Q: The target is a bacterial DUF488 domain-containing protein, with this sequence: MVASTIGYQDTTLAAFHDTLRQNGVEVLIDVRAIAASRRPGFSKRLLANGIATFGIDYLHLRDLGTPASGRQAAREGRTAEMRAIYEKHLETPEANFAFMELKELVRGGKHICLLCFERDHKSCHRAVLAERLEQGIGAKFIHLEPLPPQP

The starting design is a 72-residue minibinder: HLEFFIQLIERLQKRARRLERSSARRRRRRRPPRGGGEGGPEEEEEEEDEIDDIREAFDRALRVMLRLYRQQ

The two are predicted to dock like this:
Amino acid sequence: MVASTIGYQDTTLAAFHDTLRQNGVEVLIDVRAIAASRRPGFSKRLLANGIATFGIDYLHLRDLGTPASGRQAAREGRTAEMRAIYEKHLETPEANFAFMELKELVRGGKHICLLCFERDHKSCHRAVLAERLEQGIGAKFIHLEPLPPQP
Amino acid sequence: HLEFFIQLIERLQKRARRLERSSARRRRRRRPPRGGGEGGPEEEEEEEDEIDDIREAFDRALRVMLRLYRQQ
């Protein structure tokens, strides 16, 4: 099973779309707690409509987003604290159910790609999800990095 | 199994009702007179999206619970 992750920090919408298409992504799974974005095209509705033109499906699993305290820890560079907060969040009924749904989507054979903001997956909660799926069901994750904007 | 989904559904319903009440209060407070430039559609759209996401999660959880019940 092969899956992907992607972040849109420091890239353009066009490069982001190209990266999804060139890597054969079939379903973009949005794991942001807050799907509003000031970056053009990355708010939930616009993002979903944009990738639909390439035949890429969109699903928002909001309960797999990081709680506010975890997002604060990440912004301050405290990655270990963010991960601990996120691991505890995954024990809630809502997040547990959303993770079970994600697991079934990955097992379903379509190429799914996890979306959040950060360019580096290691500083983002999507790394925790990828690690759990790799350990739990043997998925292999490729962490995509779209081209940055040209100066 | 079934008890987990009952708890999940109750939590989702409670969260949705709380968000709907909070959203209604903010709309009344942000109701500017003519010409006011307060309140962006992006924040209102995010609140509506969150409520819709909860309803969709509720529907998916309910379908799983009913499937499990029928298989017993």

How does it sit on the target?

A: It uses two helices. On the first, binder F4, F5 and L8 cover a patch around target P93, F97 and M100, while R11 and R15 form salt bridges with target E94 and D63. On the second, binder E45, E46, D49, E50 and D53 face the target's basic K44, R45 and R62. Farther along, binder R60, A61 and V64 meet target F97. These structures and all changes in binding are predicted, not measured.

Q: The first mutation to the binder is F5Y, where the phenylalanine rests against target F97. What happens?

A: The variant ranks better, so F5Y is carried forward. Tyrosine still meets target F97, while binder E46 loses a hydrogen bond to the backbone of target A36. These contacts don't explain the gain.

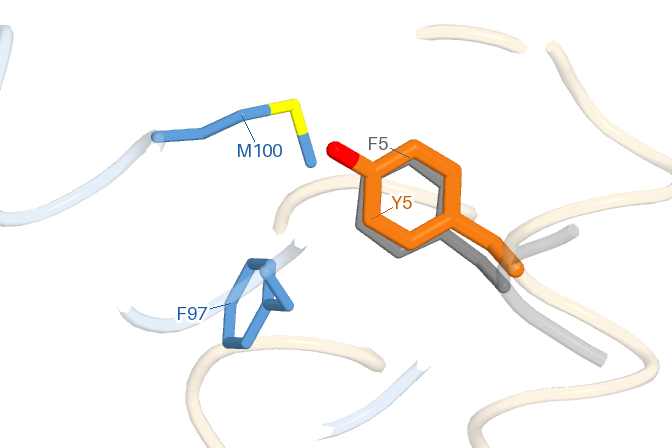
F5Y beside target F97 and M100, with the old side chain gray, the new one orange and target residues blue. Here and below, any dashes link polar atoms that lie close in one sampled model; the text follows the consensus of the predictions, so the two can differ.

Q: What about L8V/R11A/E50D? L8 touches target P93, E94 and F97, R11 touches P93 and pairs with E94, and E50 lies against target R62.

A: It ranks far worse and is dropped, with no reliable pose predicted. All three side chains get shorter and may no longer reach their partners, but their effects can't be separated.

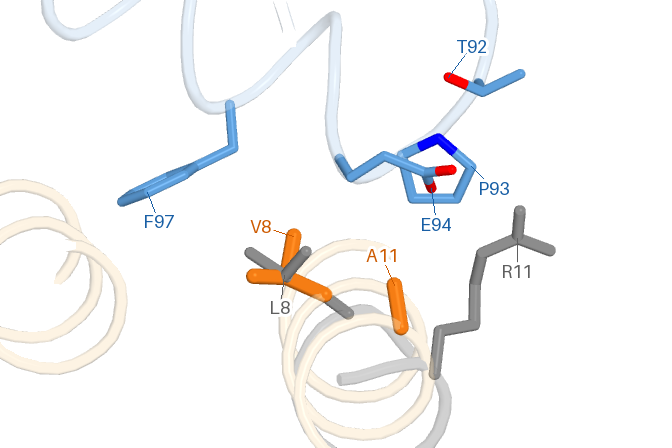
L8V and R11A near target T92, P93, E94 and F97.

Q: And R11N/D49W/D53S? R11 forms a salt bridge with target E94, and D53 with target K44 and R62, both of which D49 only grazes.

A: This ranks far worse than the best design so far, and its placement is uncertain. Losing several charge pairs is a plausible cause, though the bulky tryptophan may contribute.

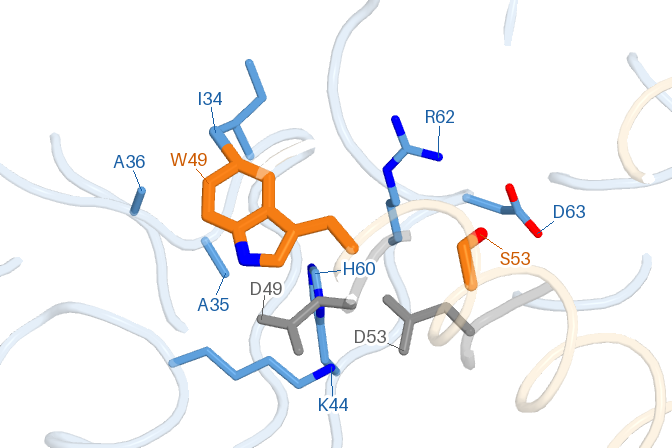
D49W and D53S with target K44, H60, R62 and their neighbors.

Q: How does F4L/R15E/E46L fare? F4 covers target P93, N96, F97 and M100, R15 pairs with target D63, and E46 touches target I34 and pairs with R62.

A: It ranks far worse, without a dependable pose. Plausibly, leucine covers less than the ring at position 4, glutamate at 15 repels target D63, and position 46 misses its charge. No single mutation can be blamed.

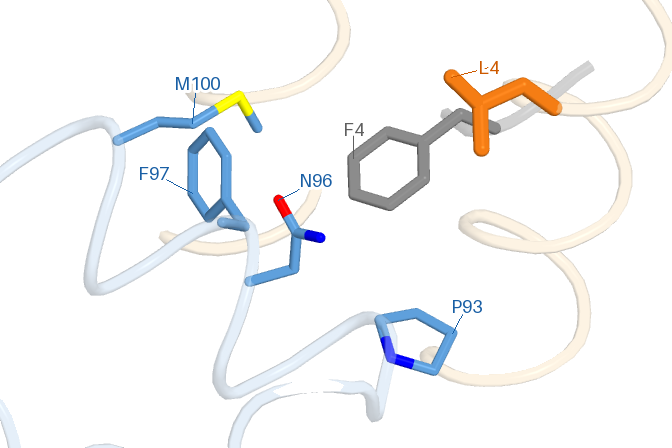
F4L laid onto the earlier design's pose, with target P93, N96, F97 and M100.

Q: Suppose E46D comes alone, shortening the acid that meets target I34 and R62?

A: The ranking is about the same, and E46 stays. Aspartate keeps both contacts and hydrogen-bonds to the backbone of target A35, while binder E45 loses its salt bridge to target R45. Either acid seems to suit this spot.

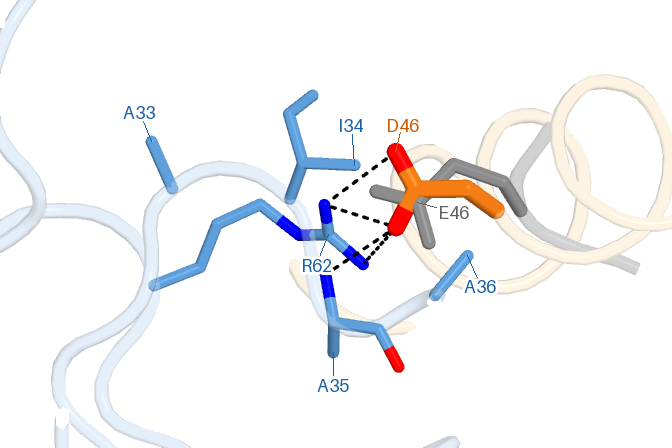
E46D beside target A33 through A36 and R62.

Q: In Y5A/R11N/E42I, Y5 starts against target F97, R11 against target P93 and E94, and E42 has no stable contact. What follows?

A: The variant ranks far worse and can't be placed with confidence. Removing a ring and a salt bridge together probably undermines the first helix's hold, although E42I can't be cleared.

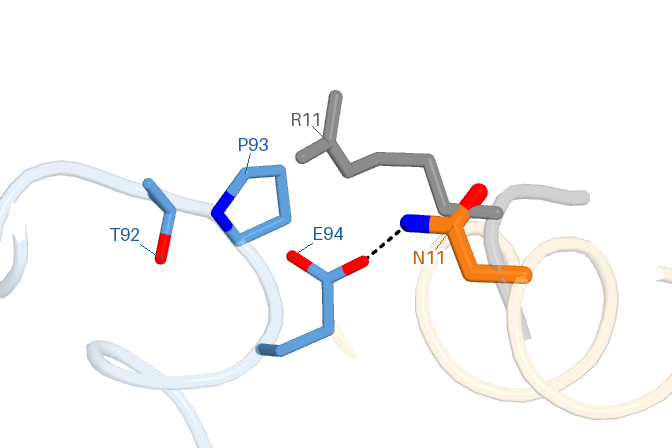
R11N near target T92, P93 and E94.

Q: R11K keeps the positive charge where arginine touches target P93 and pairs with E94. How does it compare?

A: It ranks far worse. Lysine keeps the salt bridge, but both it and binder Q7 lose touch with target P93. Charge alone appears insufficient: arginine's longer reach and flat guanidinium group may let it serve both target residues at once.

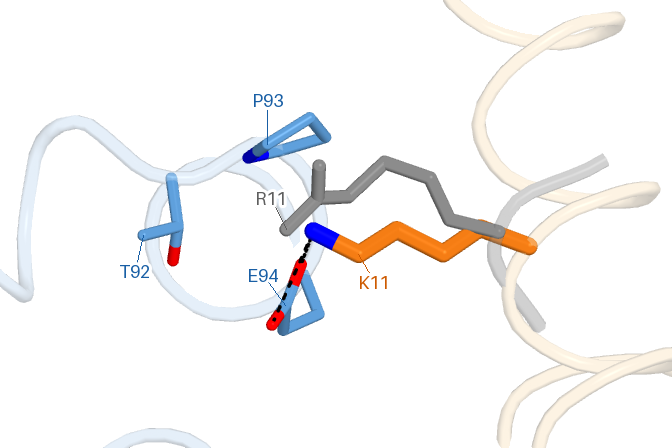
R11K with target T92, P93 and E94.

Q: What does Y5M do, replacing the ring against target F97 with a flexible chain?

A: That variant ranks worse. Methionine still reaches target F97, but binder R60 no longer does, and binder Q7 and E45 lose their contacts with target P93 and R45. A rigid ring may hold the surrounding interface in place better.

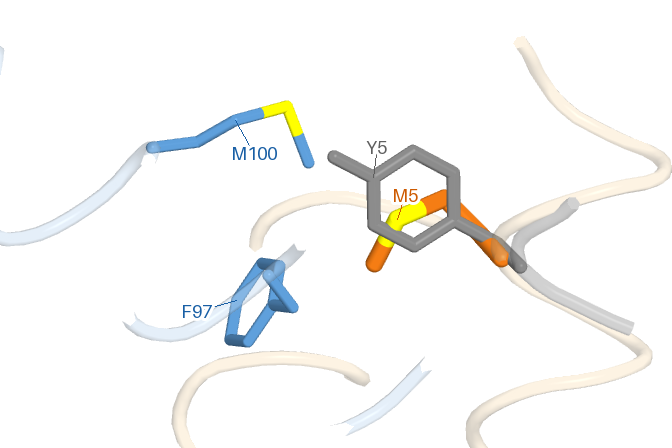
Y5M beside target F97 and M100.

Q: And H1M, at the binder's tip, where histidine makes no lasting contact with the target?

A: It ranks better, making H1M/F5Y the best design so far. Methionine has no lasting contact either, so the interface offers no explanation.

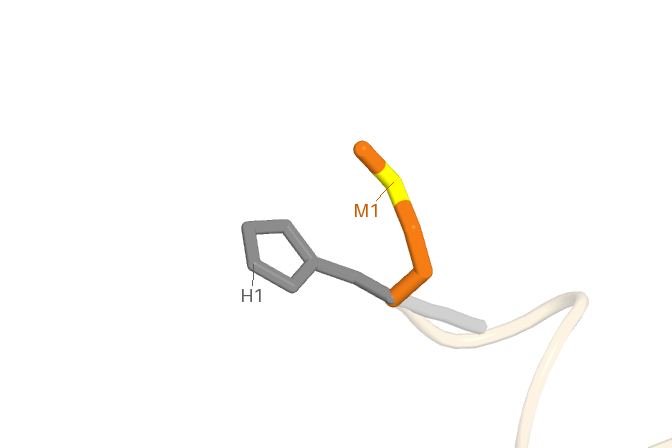
H1M, with no target residue close enough to draw.

Q: R28A removes a charge from the first helix, at a residue with no regular target partner. Does it matter?

A: The ranking is essentially unchanged, and the mutation isn't kept. Binder E46 regains its hydrogen bond to target A36, but alanine itself finds no partner, as fits a position outside the interface.

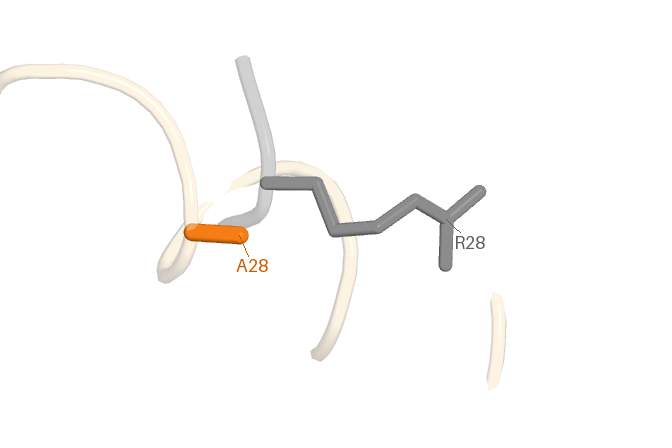
R28A, with no target residue within drawing range.

Q: What comes of F4Q, where the ring spans target P93, N96, F97 and M100?

A: The variant ranks far worse. Glutamine holds none of those contacts, and binder Y5 newly touching target M100 doesn't compensate. This largely nonpolar patch seems to need a broad hydrophobic face, which a polar amide can't supply.

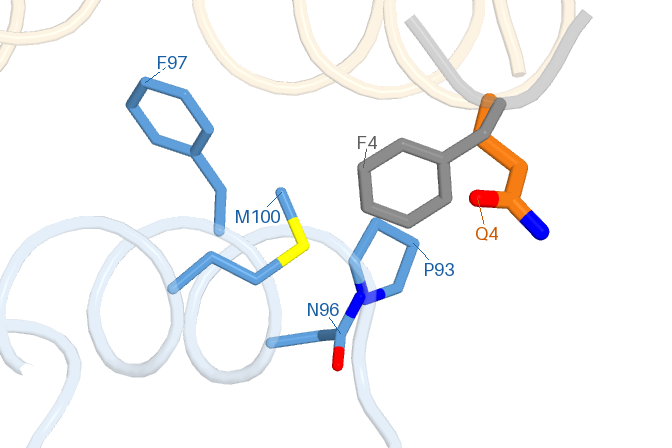
F4Q with target P93, N96, F97 and M100.

Q: Y5W enlarges the ring that leans on target F97. Where does that rank?

A: Worse than the best design so far. Tryptophan still meets target F97 but gains no other partner. Since phenylalanine and methionine also trail tyrosine, the preference may reflect exact shape and polarity more than size.

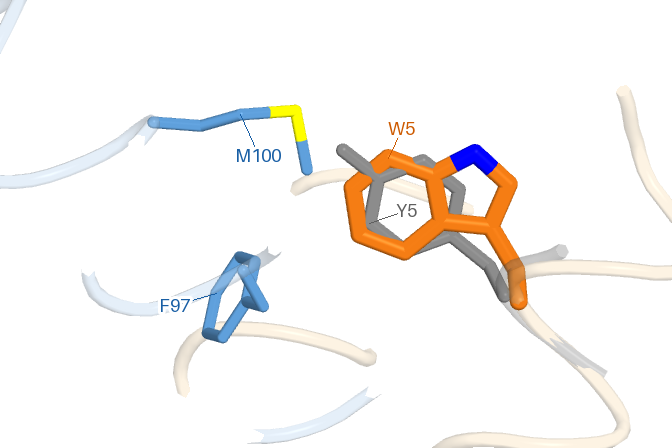
Y5W beside target F97 and M100.

Q: R11M puts a long, neutral chain where arginine meets target P93 and E94. What is the result?

A: It ranks far worse, and the pose moves. Methionine touches target E94 and F97 without a salt bridge. Binder F4 slips off target P93 and N96, and Y5 off F97, while binder D53 settles against target H60. Together with R11K, this suggests that arginine's charge and shape both help position the helix.

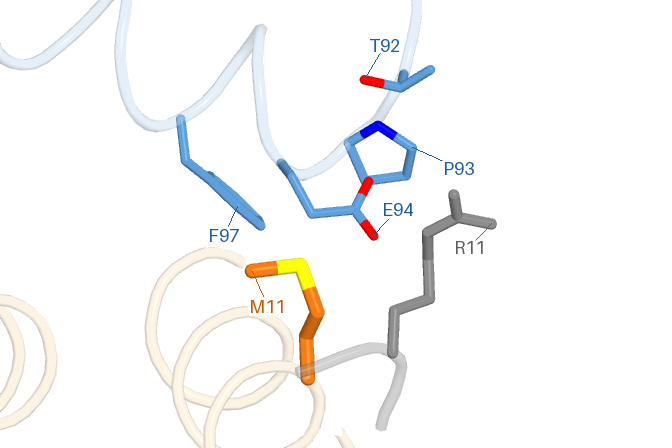
R11M near target T92, P93, E94 and F97.

Q: How about E46W, at the glutamate that lies on target I34 and pairs with R62?

A: The variant ranks far worse. Tryptophan contacts target I34, A35 and R62, but the salt bridge is gone. Given that aspartate is tolerated, negative charge probably counts for more here than added surface.

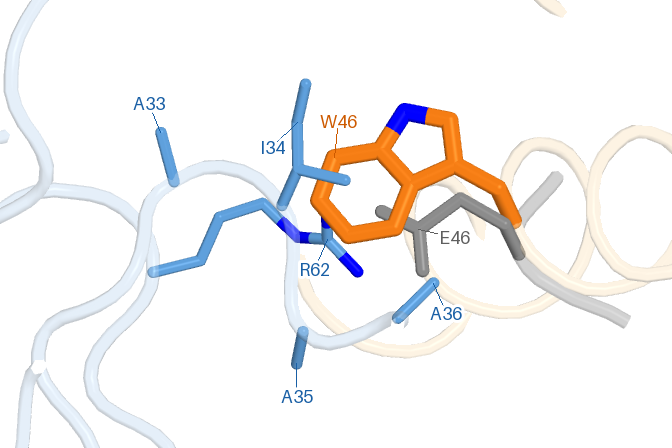
E46W beside target A33 through A36 and R62.

Q: Take E48D/A57M/R60D. E48 pairs with target R45, A57 just brushes target F97, and R60 lies on F97 while pairing with target E101. What happens?

A: The combination ranks far worse. M57 reaches target E94 and F97, but D48 loses its partner and D60 keeps only F97. Binder D49 takes over D53's salt bridge to target K44, and contacts with target I34 and H60 are lost. An acid near target E101 may be repelled, though that effect isn't isolated.

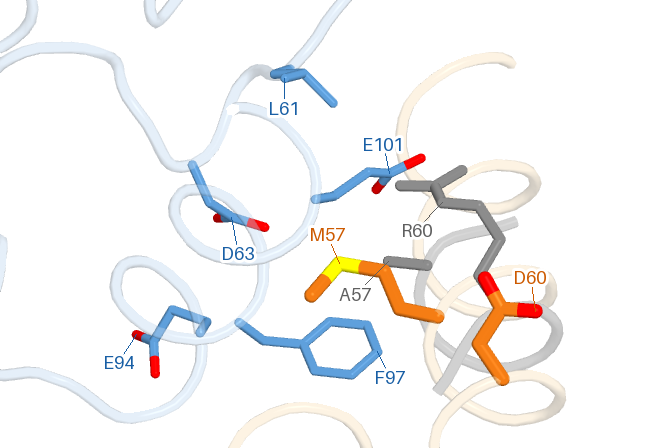
R60D and A57M among target L61, D63, E94, F97 and E101.

Q: And F4Y/L8A/V64A? F4 and L8 both sit against target P93, F97 and their neighbors, while V64 only skims F97.

A: It ranks far worse, and no trustworthy pose emerges. The alanines strip nonpolar bulk from around target F97, which could be the reason. Whether tyrosine alone would suit position 4 remains open.

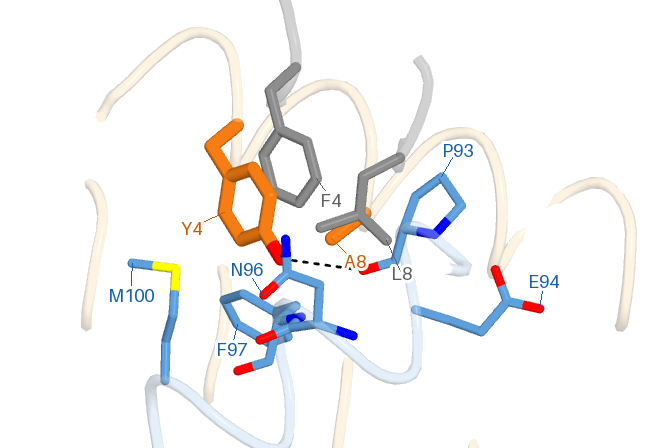
F4Y and L8A with target P93, E94, N96, F97 and M100.

Q: In S23L/E42L/E50H, neither S23 nor E42 has a persistent contact, and E50 rests on target R62. How does it do?

A: It ranks better, and all three mutations join the best design so far. L23 makes no firm contact, L42 lightly brushes target A36, S37 and S43, and H50 stays on target R62. Binder E46 gains a hydrogen bond to the backbone of target A36. A snugger fit along that loop may help, but no one mutation can take the credit.

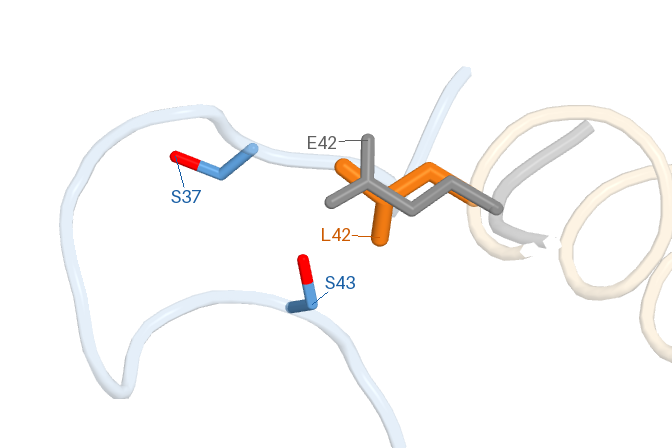
E42L near target S37 and S43.

Q: What of R17G/G39D/Q71A, three positions with no consistent hold on the target?

A: The variant ranks about level and isn't carried forward. None of the new residues engages the target either, which probably accounts for it.

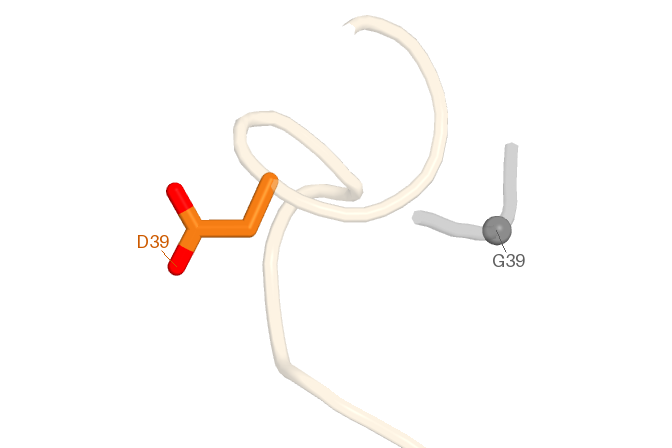
G39D, with the old binder laid onto the new pose and no target residue near enough to draw.

Q: D49N swaps an acid for its amide, where D49 now touches target K44 and forms a salt bridge with R45. What changes?

A: It ranks worse, so D49 stays. Asparagine makes only a hydrogen bond to target R45. Binder E48 also loses its salt bridge to that arginine, and binder E45 and E46 no longer press against target R45 and A36. The charge seems to help hold the whole acidic cluster in place.

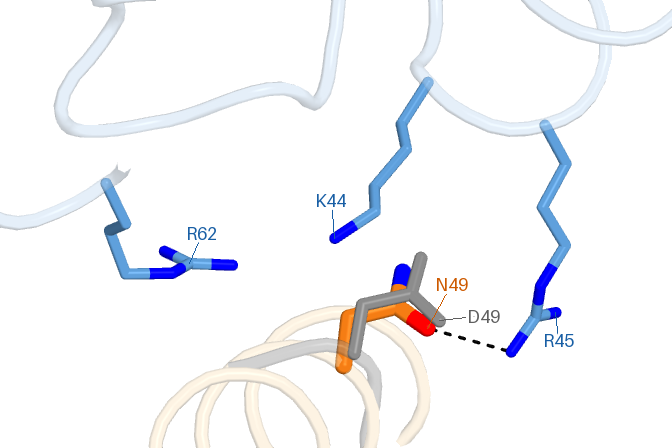
D49N with target K44, R45 and R62.

Q: Which design is best overall?

A: The one carrying H1M/F5Y/S23L/E42L/E50H, which ranks far better than the start and has a confidently predicted interface. Its sequence is: MLEFYIQLIERLQKRARRLERSLARRRRRRRPPRGGGEGGPLEEEEEEDHIDDIREAFDRALRVMLRLYRQQ

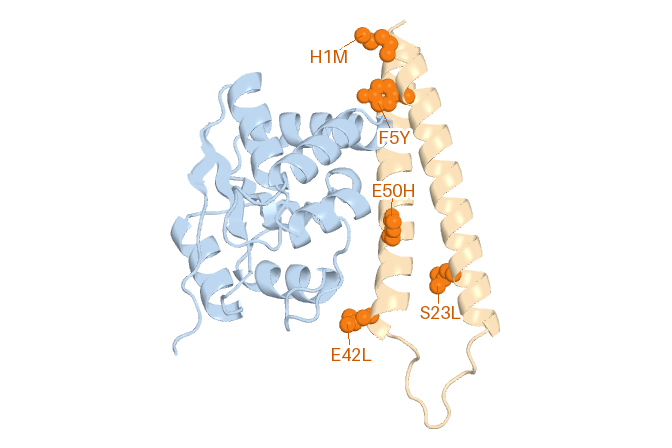
The final complex, with the target pale blue, the binder pale orange and side chains that differ from the start as orange spheres.

Q: So what does this target want from a binder?

A: The predictions favor nonpolar cover over the patch around target P93 and F97: phenylalanine at binder position 4, tyrosine at 5 and probably leucine at 8. Beside it, they favor arginine at 11, touching target P93 while pairing with E94. Opposite target K44, R45 and R62, they favor an acidic second helix, with either acid at 46 and aspartate at 49. Binder R15, E48, D53 and R60 add modelled salt bridges, though, like L8, they are only mutated in combinations. Methionine at 1 and the L23, L42 and H50 group are favored for less clear reasons.

For predicted binding, the things to avoid are a polar amide at 4, methionine or tryptophan at 5, lysine or methionine at 11, and loss of the negative charge at 46 or 49.